Researcher: This site mixes charged and greasy chemistry. A short helix carries glutamates beside a leucine, then turns into a strand bearing a lysine, so a binder has to cover hydrophobic surface without stranding polar groups. The target is a DDE Tnp4 domain-containing protein from Daphnia, possibly just one domain of it.

The target sequence is: MPMCFRRHYQNTVSIMDCFETQIQIPHDRNDQAATYSTYKSRNTVKYLISATPNGTINFISKGYAGRKSDQFIVRHSGYIENLKPGDEVLADKGFEVAEEIGLRGAKLTTPAFKRAAQLTQLETEISRQVSNVRIHIEREIGCMRMKFDIMRGPVIMSNLNTFQDNVCFYDKIVAVCCILSNLNPSIIPFE

The starting nanobody is: QVQLQESGGGLVQAGGSLRLSCAASGNNFSLYLMGWYRQAPGKERELVASIASNGRTYYADSVKGRFTISRDNAKNTVYLQMNSLKPEDTAVYYCAANPVLRGGGGSYIIDGNRYWGQGTQVTVSS

Predicted structure:
């Protein structure tokens, strides 16, 4: 590997994405502003999730205020620190952490081509692969929401105590849902 | 296509220093993520240090504070300054280059395009 990180199939391929759960509107004005997601037009808690192509969840972050960017969460959640040389990460656009991931000897693949009038054949194939992989992570999140009512929100304020600074109770619920989802995979394997 | 040529290896006493160089041929060196790996006999190759196109660095815990990676984009060269060398640093050291392709909406690394040098032997005597 240079191959020394791969003996044909030793590298981990992971899809990462963020998802948000609606929360009850906080009473504190600063918390209201911090948790408001302009993308979702509501107050949310945000999580970074990562799964293998066959649907096994291998990372879940603590909750972050909905205003935090995806890049902030990738940089601060501990996700990058868990990467090993030879790992491959696939993600949607909006993540600009390719070099941080590469510094660990891992690789990040994102689509990068919105401004081109015409994509090359390689760029088209990469964009298609990322889109296919993202569909699988979205299905995994959707499946958890179908199985576990609490994943749908709104999250009550008592479940968000110590939010932002520490692991809150809802973070533990999300982690357990991920573990239970791994024990009973219902998502069609990544093709 | 990138070709990489390491130099600067050799025999050194424990506590000594060496500076490894890796000259890259080809275009777009400034866009490559560069790294140094090492492989001791009977062990797997391990990442030692890496440097991004923007100059950010990473070091394995075993070499932090002793090794420094740097790059000179005008010379298409990456360096590894190795100070306070220990016998356990004995290995073949390999230069690696990963292209980081950038497009209009973000950036990405194309899987499978890592390039390697031939390696240079570093031997640290006790």
């Amino acid at each position: 590997m240079p191959m020394c990180f791969r003996r044909h199939y030793q590298n981990t391929v992971s899809i990462m994405d963020c998802f948000e759960t609606q929360i009850q509107i906080p009473h504190d004005r600063n918390d209201q502003a911090a948790t408001y997601s302009t993308y979702k037009s509501r107050n949310t808690v945000k999580y970074l999730i990562s799964a293998t192509p066959n649907g096994t969840i291998n990372f879940i972050s603590k909750g972050y205020a909905g205003r935090k960017s995806d890049q902030f969460i990738v940089r601060h959640s501990g996700y990058i620190e868990n990467l090993k040389p030879g790992d491959e990460v696939l993600a949607d656009k909006g993540f600009e952490v390719a070099e941080e991931i590469g510094l660990r000897g891992a690789k990040l693949t994102t689509p990068a081509f919105k401004r081109a009038a015409q994509l090359t054949q390689l760029e088209t194939e990469i964009s298609r692969q990322v889109s296919n992989v993202r569909i699988h992570i979205e299905r995994e999140i959707g499946c958890m929401r179908m199985k576990f009512d609490i994943m749908r929100g709104p999250v009550i304020m008592s479940n968000l105590n110590t939010f932002q600074d520490n692991v809150c109770f809802y973070d533990k619920i999300v982690a357990v849902c991920c573990i239970l989802s791994n024990l009973n995979p219902s998502i069609i394997p990544f093709e | 296509q990138v070709q990489l040529q390491e130099s600067g290896g050799g025999l050194v006493q424990a506590g000594g220093s060496l500076r490894l160089s890796c000259a890259a041929s080809g275009n777009n060196f400034s866009l490559y993520l560069m790294g140094w790996y090492r492989q001791a006999p009977g062990k797997e190759r391990e990442l030692v240090a890496s440097i991004a196109s923007n100059g950010r660095t990473y070091y394995a815990d075993s070499v932090k504070g002793r090794f420094t990676i740097s790059r000179d984009n005008a010379k298409n060269t990456v360096y590894l300054q190795m100070n306070s060398l220990k016998p356990e640093d004995t290995a073949v050291y390999y230069c690696a280059a990963n292209p980081v392709l950038r497009g209009g909406g973000g950036s990405y690394i194309i899987d499978g395009n890592r390039y390697w040098g031939q390696g240079t032997q570093v031997t640290v005597s006790s």

Modeller: Structures here are computed, as is every judgement that binding rises, falls or holds; nothing is measured. Numbering runs sequentially along each chain, without an antibody scheme. Residues belong to the binder unless we call them the target's, and each mutant is compared with the working design, the best so far.

Researcher: Take L33N, S53N and G106S. L33 in CDR1 rests on target G102 and L103, S53 in CDR2 hydrogen-bonds to target E99, and G106 in CDR3 grazes target E96. How does this mutant compare?

Modeller: It probably underperforms the working design by a wide margin, and no reliable binding pose emerges. A polar asparagine may be a poor partner for the target's leucine, though any of the substitutions could contribute.

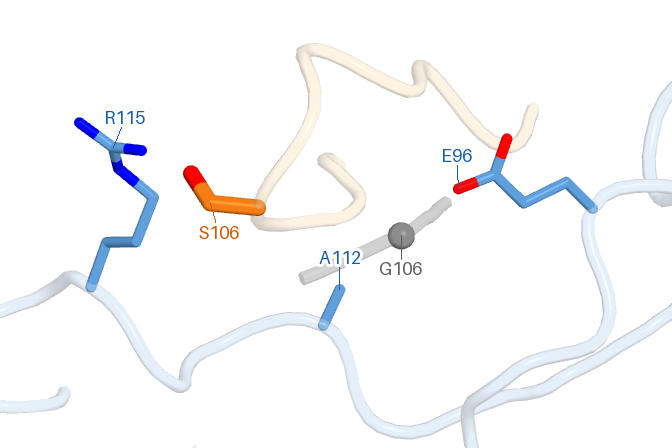
G106S overlaid on the earlier pose near target E96, A112 and R115, with the old side chain gray, the new one orange and target residues blue. Throughout, dashed lines are the polar contacts of just the one model drawn; the text goes by what most predictions agree on, which may be fewer bonds.

Researcher: Are G104L, G106L and I110V, all in CDR3, expected to enhance or reduce affinity? G104 brushes target A112 and F113, G106 target E96, and I110 target K107 and L122.

Modeller: They are expected to reduce it sharply, leaving the placement uncertain. Glycine permits backbone angles that leucine disfavors, so the loop may lose a shape it needs.

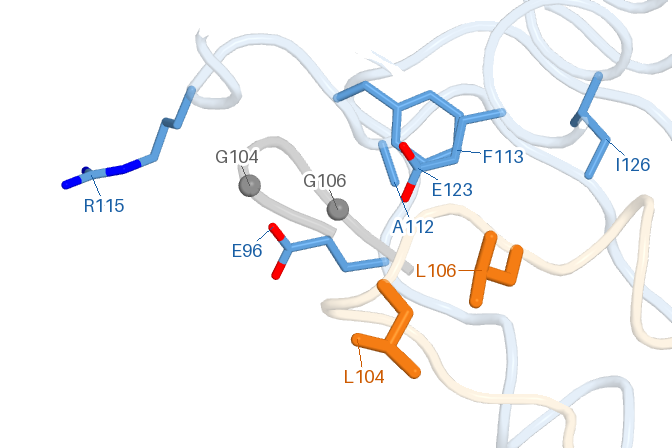
G104L and G106L overlaid on the earlier pose, with target E96, A112 and F113.

Researcher: R56 in CDR2 forms a salt bridge with target E100, although it also sits near target R75. I110 makes only glancing contacts. Do R56N and I110M strengthen or weaken predicted binding?

Modeller: They are predicted to weaken it greatly, with no trustworthy pose. Asparagine is short and neutral, so losing the bridge plausibly outweighs any relief from repulsion. The methionine's share is unknown.

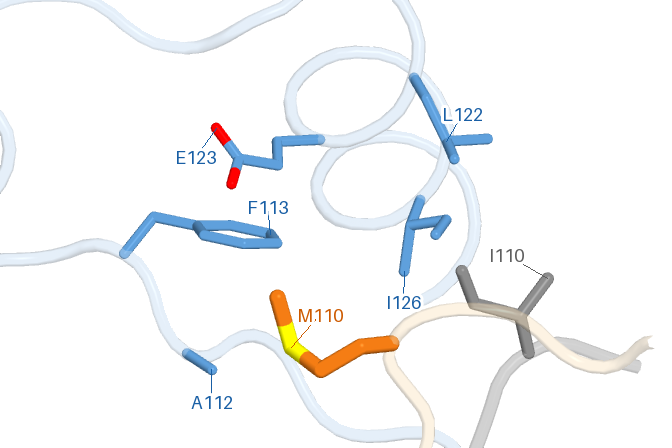
I110M overlaid on the earlier pose, with target F113, L122 and I126.

Researcher: Is a mutant with T57I, G105K and G112I going to bind worse? T57 in CDR2 skims target L103. In CDR3, G105 skims target E96 and F113, and G112 target K107.

Modeller: Yes, much worse in the prediction, and it finds no convincing position. Such faint contacts explain little, but bulky replacements for the glycines may distort CDR3.

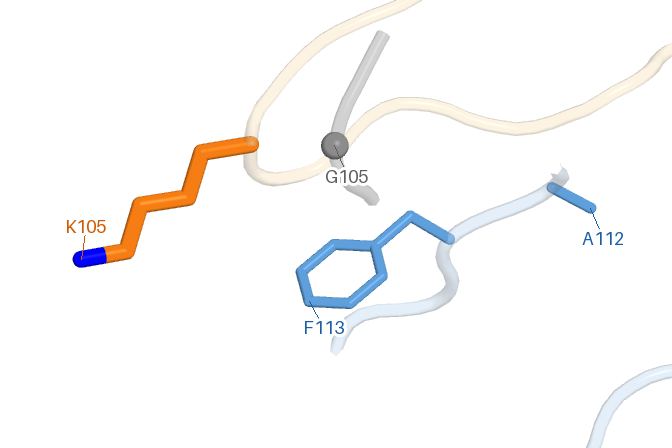
G105K with target A112 and F113.

Researcher: What is the expected outcome of A52L, I109V and I110V? A52 in CDR2 lies against target E99 and L103, I109 in CDR3 leans on target K107, and I110 is peripheral.

Modeller: Binding is likely impaired, and the pose is unresolved. Alanine already reaches the helix, so leucine may crowd it. The valines' effects can't be separated from that.

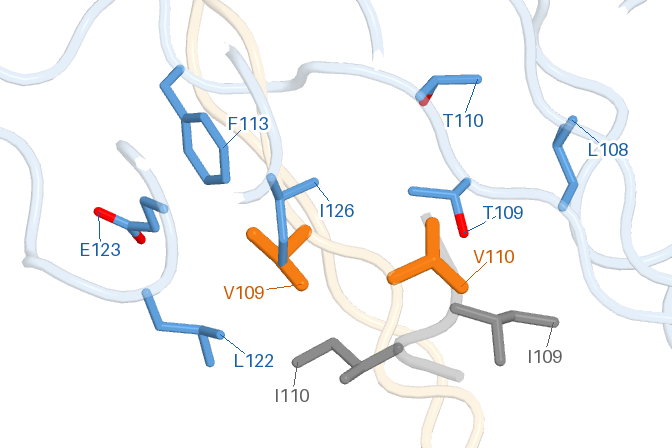
I109V and I110V overlaid on the earlier pose, with target L108, T109 and L122.

Researcher: Any benefit from S53A and D111E? S53 bonds to target E99 through both side chain and backbone. D111 in CDR3 pairs with target K107, close to the like charge of target E88.

Modeller: None. The pair is a predicted liability, with no dependable pose. Alanine lacks the hydroxyl, and glutamate keeps the charge but extends its reach, which could upset the pairing.

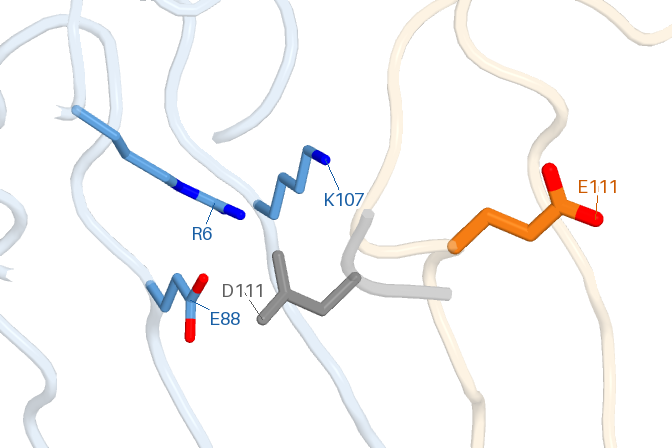
D111E overlaid on the earlier pose, with target R6, E88 and K107.

Researcher: Evaluate L33Y with N54R. L33 covers target G102 and L103, while N54 in CDR2 only just reaches target E99.

Modeller: It probably falls far short of the working design and can't be placed with confidence. Arginine near a glutamate looks attractive, but both substitutions add bulk beside the helix, where there may be little room.

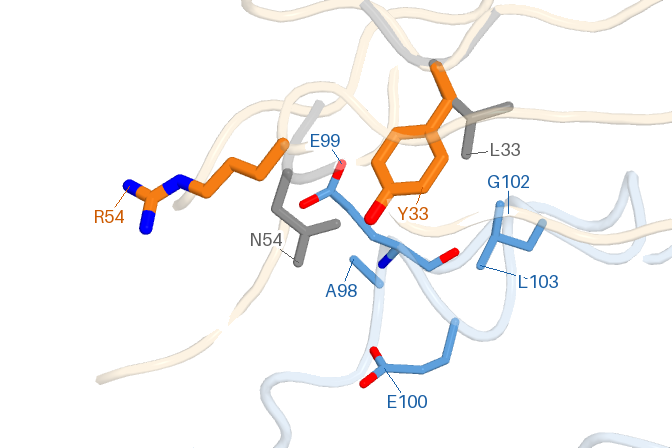
L33Y and N54R overlaid on the earlier pose, with target E99, G102 and L103.

Researcher: G104 lightly touches target A112 and F113, and D111 has its salt bridge to target K107. Are G104Y and D111Q enhancing or reducing?

Modeller: Expected to be strongly reducing, with no settled pose. Glutamine gives up the charge and tyrosine gives up glycine's flexibility; either might be responsible.

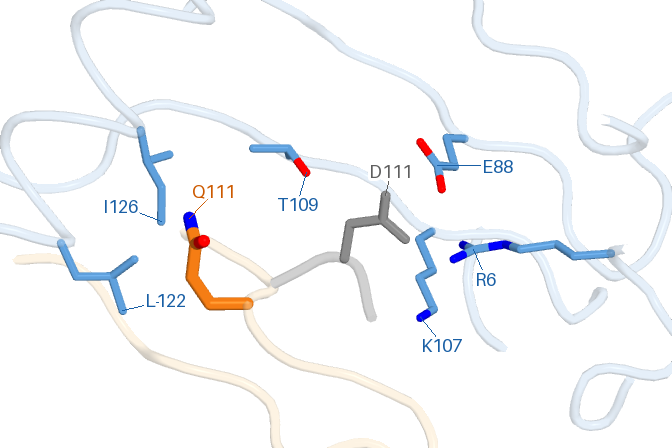
D111Q overlaid on the earlier pose, with target E88, K107 and T109.

Researcher: In CDR3, V100 grazes target E99, and R114 hydrogen-bonds to the backbone of target G105. Would V100Y and R114M strengthen or weaken binding?

Modeller: They are predicted to weaken it severely, and the docking is uncertain. Methionine cannot donate arginine's hydrogen bond, and the tyrosine ring may not fit beside the helix.

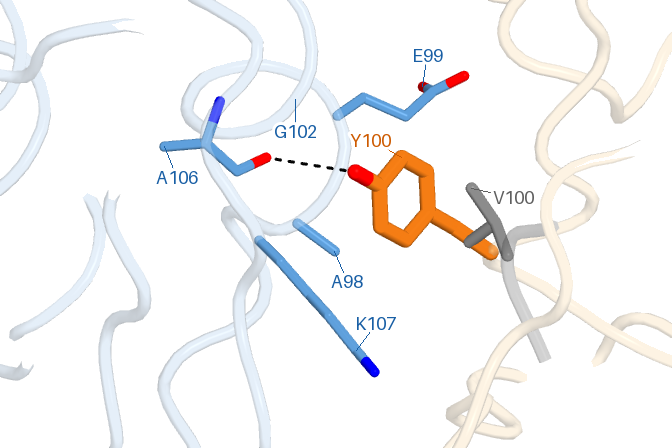
V100Y with target A98, E99 and G102.

Researcher: Will N54S, G106A and Y108P make it bind worse? N54 is at the fringe of target E99, G106 at the fringe of target E96, and Y108 in CDR3 rests on target T110.

Modeller: No, better in the prediction, so this becomes the working design. The pose shifts. S54 now hydrogen-bonds to target E99, while S53 lets go of it. A106 brushes target F113, and the P108 backbone bonds to target T110. Elsewhere, R56 adds a salt bridge to target E99, framework Y37 meets target P85, and I110 settles on target L108. Proline may steady CDR3 while the compact serine suits the glutamate, but no substitution can take sole credit.

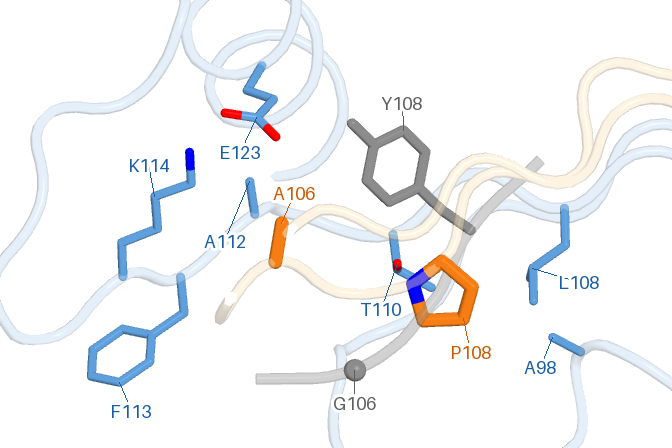
Y108P and G106A with target L108, T110 and F113.

Researcher: What should we expect from Y58R, S107D and P108D? Y58 in CDR2 lies against target R104. S107 in CDR3 skims target K93, T110, P111 and F113, and P108 has its backbone bond to target T110.

Modeller: Binding is likely much impaired, with no credible pose. Arginine would face the target's arginine, while neighboring aspartates may repel each other in a loop no longer restrained by proline.

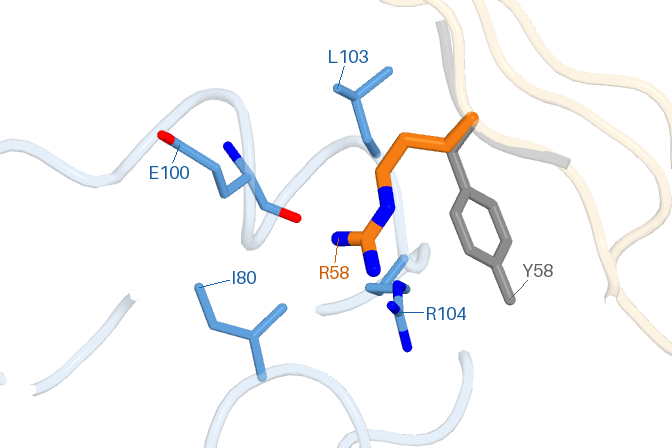
Y58R overlaid on the earlier pose, with target E100, L103 and R104.

Researcher: Any gain from L33F, S50Q and G105E? L33 still covers target G102 and L103. S50 in CDR2 nestles against target L103 and bonds to its backbone, and G105 grazes target F113.

Modeller: None; the predicted loss is large and the placement unclear. Phenylalanine and glutamine both enlarge residues facing the same leucine, which suggests crowding, although the glutamate may also matter.

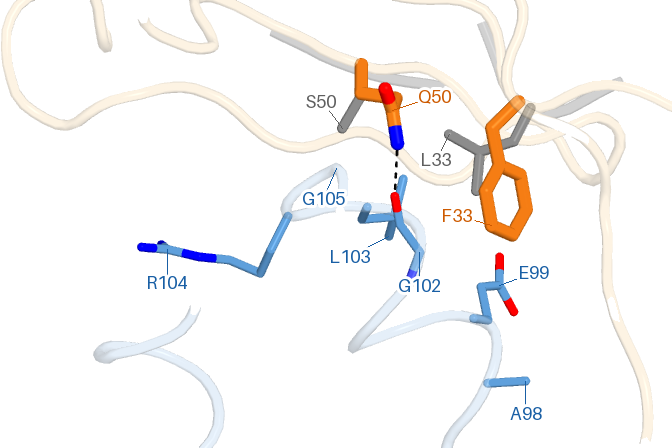
L33F and S50Q with target G102, L103 and R104.

Researcher: Assess L33V with I110V. L33 sits on target G102 and L103. I110 now contacts target A98 and L108, pairing backbone to backbone with the latter.

Modeller: It probably outperforms the working design, and both substitutions are carried forward. The pose moves again. V33 keeps the leucine's partners, while V110 merely brushes target L122. N98 in CDR3 gains hydrogen bonds to the backbones of target G102 and A106 and presses on target G105. A smaller residue at 33 may let N98 approach. I110V also appeared in losing mutants, so its own contribution is uncertain.

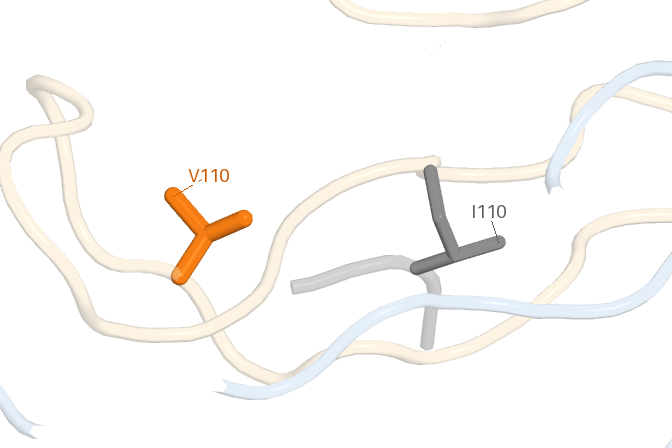
I110V, with the earlier binder overlaid on the new pose and no target residue near enough to draw.

Researcher: A52 touches target E99, and I109 now has no stable partner. Do A52S and I109V enhance or reduce affinity?

Modeller: They are expected to do neither, so the working design stays. S52 adds a hydrogen bond to target E99, and V109 reaches target L122 and E123. The glutamate already has partners, and a new bond may only repay the cost of displacing water.

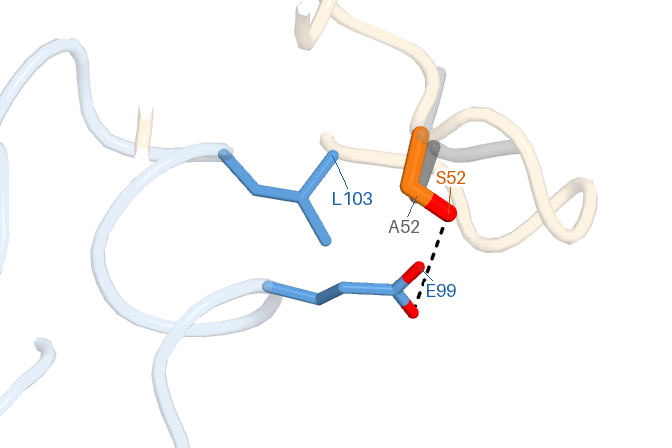
A52S with target E99 and L103.

Researcher: Consider R56L, L101F and R102H. R56 bridges to target E99 and E100 and lies along target L103. In CDR3, L101 contacts target L108. R102 now forms a salt bridge with target E88 despite nearby target K107, rests on target T109 and I126, and pairs with the backbone of target L108 and T110. Stronger or weaker?

Modeller: Predicted to be weaker, with a shifted pose. L56 retains only target L103, F101 moves to target T109, and H102 just grazes target A98 and T110. S53 regains a bond to target E99, which seems poor compensation for the lost salt bridges and backbone pairing.

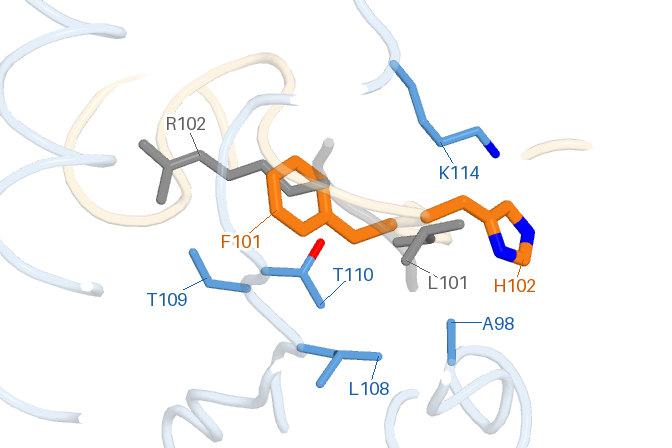
R102H and L101F, with the earlier binder overlaid on the new pose near target L108, T109 and T110.

Researcher: Will R102T with G103N bind worse? R102 has those contacts with target E88 and the strand, while neighboring G103 skims target T110, P111, A112 and I126.

Modeller: Yes, worse according to the prediction. T102 preserves the backbone pairing but loses the salt bridge and side-chain packing. N103 bonds to target T110 and touches target A112. This suggests that the arginine side chain matters, though losing the glycine could also cost something.

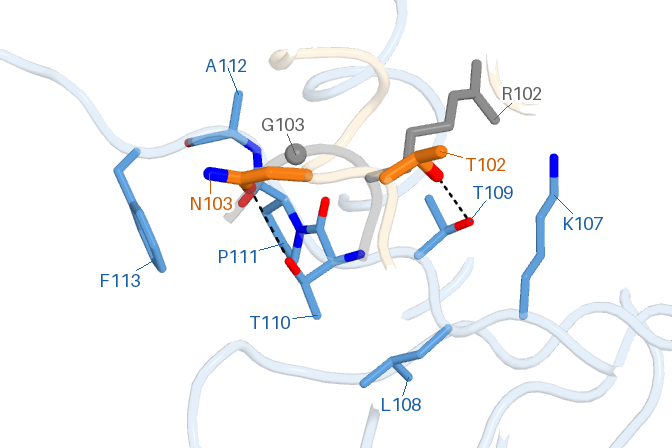
R102T and G103N with target L108, T109, T110 and A112.

Researcher: What is the expectation for V33L and G105R? V33 covers target G102 and L103, and G105 lightly touches target F113.

Modeller: Binding is likely impaired. Both new residues keep the old partners, but the pose shifts and N98 loses its hold on target G102, G105 and A106. Those contacts arrived with valine and leave with it, supporting the idea that it makes room, although G105R is a confounder.

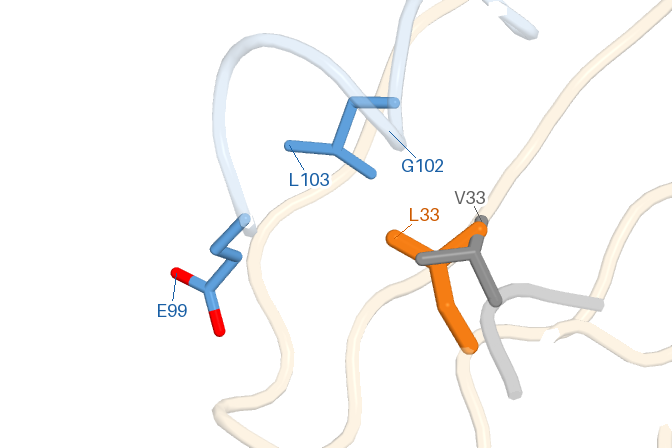
V33L with target E99, G102 and L103.

Researcher: Any benefit from S50T, G104R and G105S? S50 touches target L103 and bonds to its backbone. G104 now makes backbone hydrogen bonds with target T110 and P111, and G105 brushes target F113.

Modeller: None; they are a predicted liability. T50 keeps the serine's contacts, but R104 and S105 find no lasting partner. Framework L47 picks up target P85, while N98 slips off target G105, and L101 and the R102 backbone lose target L108. Replacing the glycines probably loosens CDR3's fit along the strand.

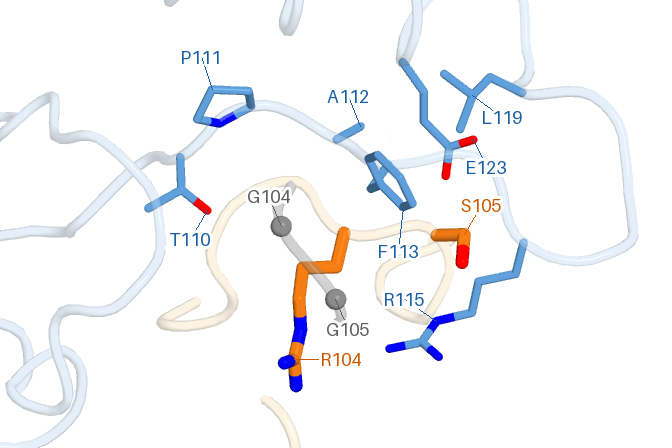
G104R and G105S with target T110, P111, A112 and F113.

Researcher: Which design comes out best overall?

Modeller: The one carrying L33V, N54S, G106A, Y108P and I110V. It is predicted to bind far better than the starting nanobody, though its modelled interface is only moderately certain.

Its sequence is: QVQLQESGGGLVQAGGSLRLSCAASGNNFSLYVMGWYRQAPGKERELVASIASSGRTYYADSVKGRFTISRDNAKNTVYLQMNSLKPEDTAVYYCAANPVLRGGGASPIVDGNRYWGQGTQVTVSS

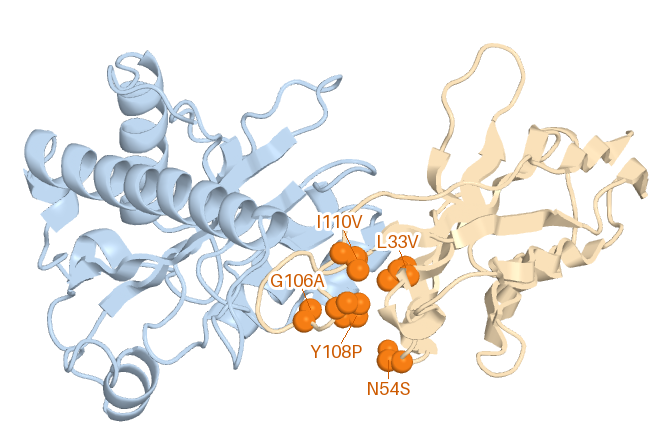
The whole final complex, with the target pale blue, the binder pale orange and side chains that differ from the start as orange spheres.

Researcher: What does this target want from a binder?

Modeller: Against the helix, the predictions favor compact side chains: valine at 33 over target G102 and L103, serine at 50 for the L103 backbone, alanine or serine at 52, and serine at 54 for target E99. N98 bonds to the backbone where the helix ends, and Y58 covers target R104. They also favor arginine at 56, facing target E99 and E100, and at 102, facing target E88.

Along the strand, they favor a CDR3 whose V100, R102 and G104 pair with the backbone from target L108 to P111, with L101 alongside, glycines kept at 103 to 105, and proline at 108. They discourage bulk against the helix, removing either of those arginines, and large residues in the glycine run. Because the substitutions came in groups, each preference remains an inference.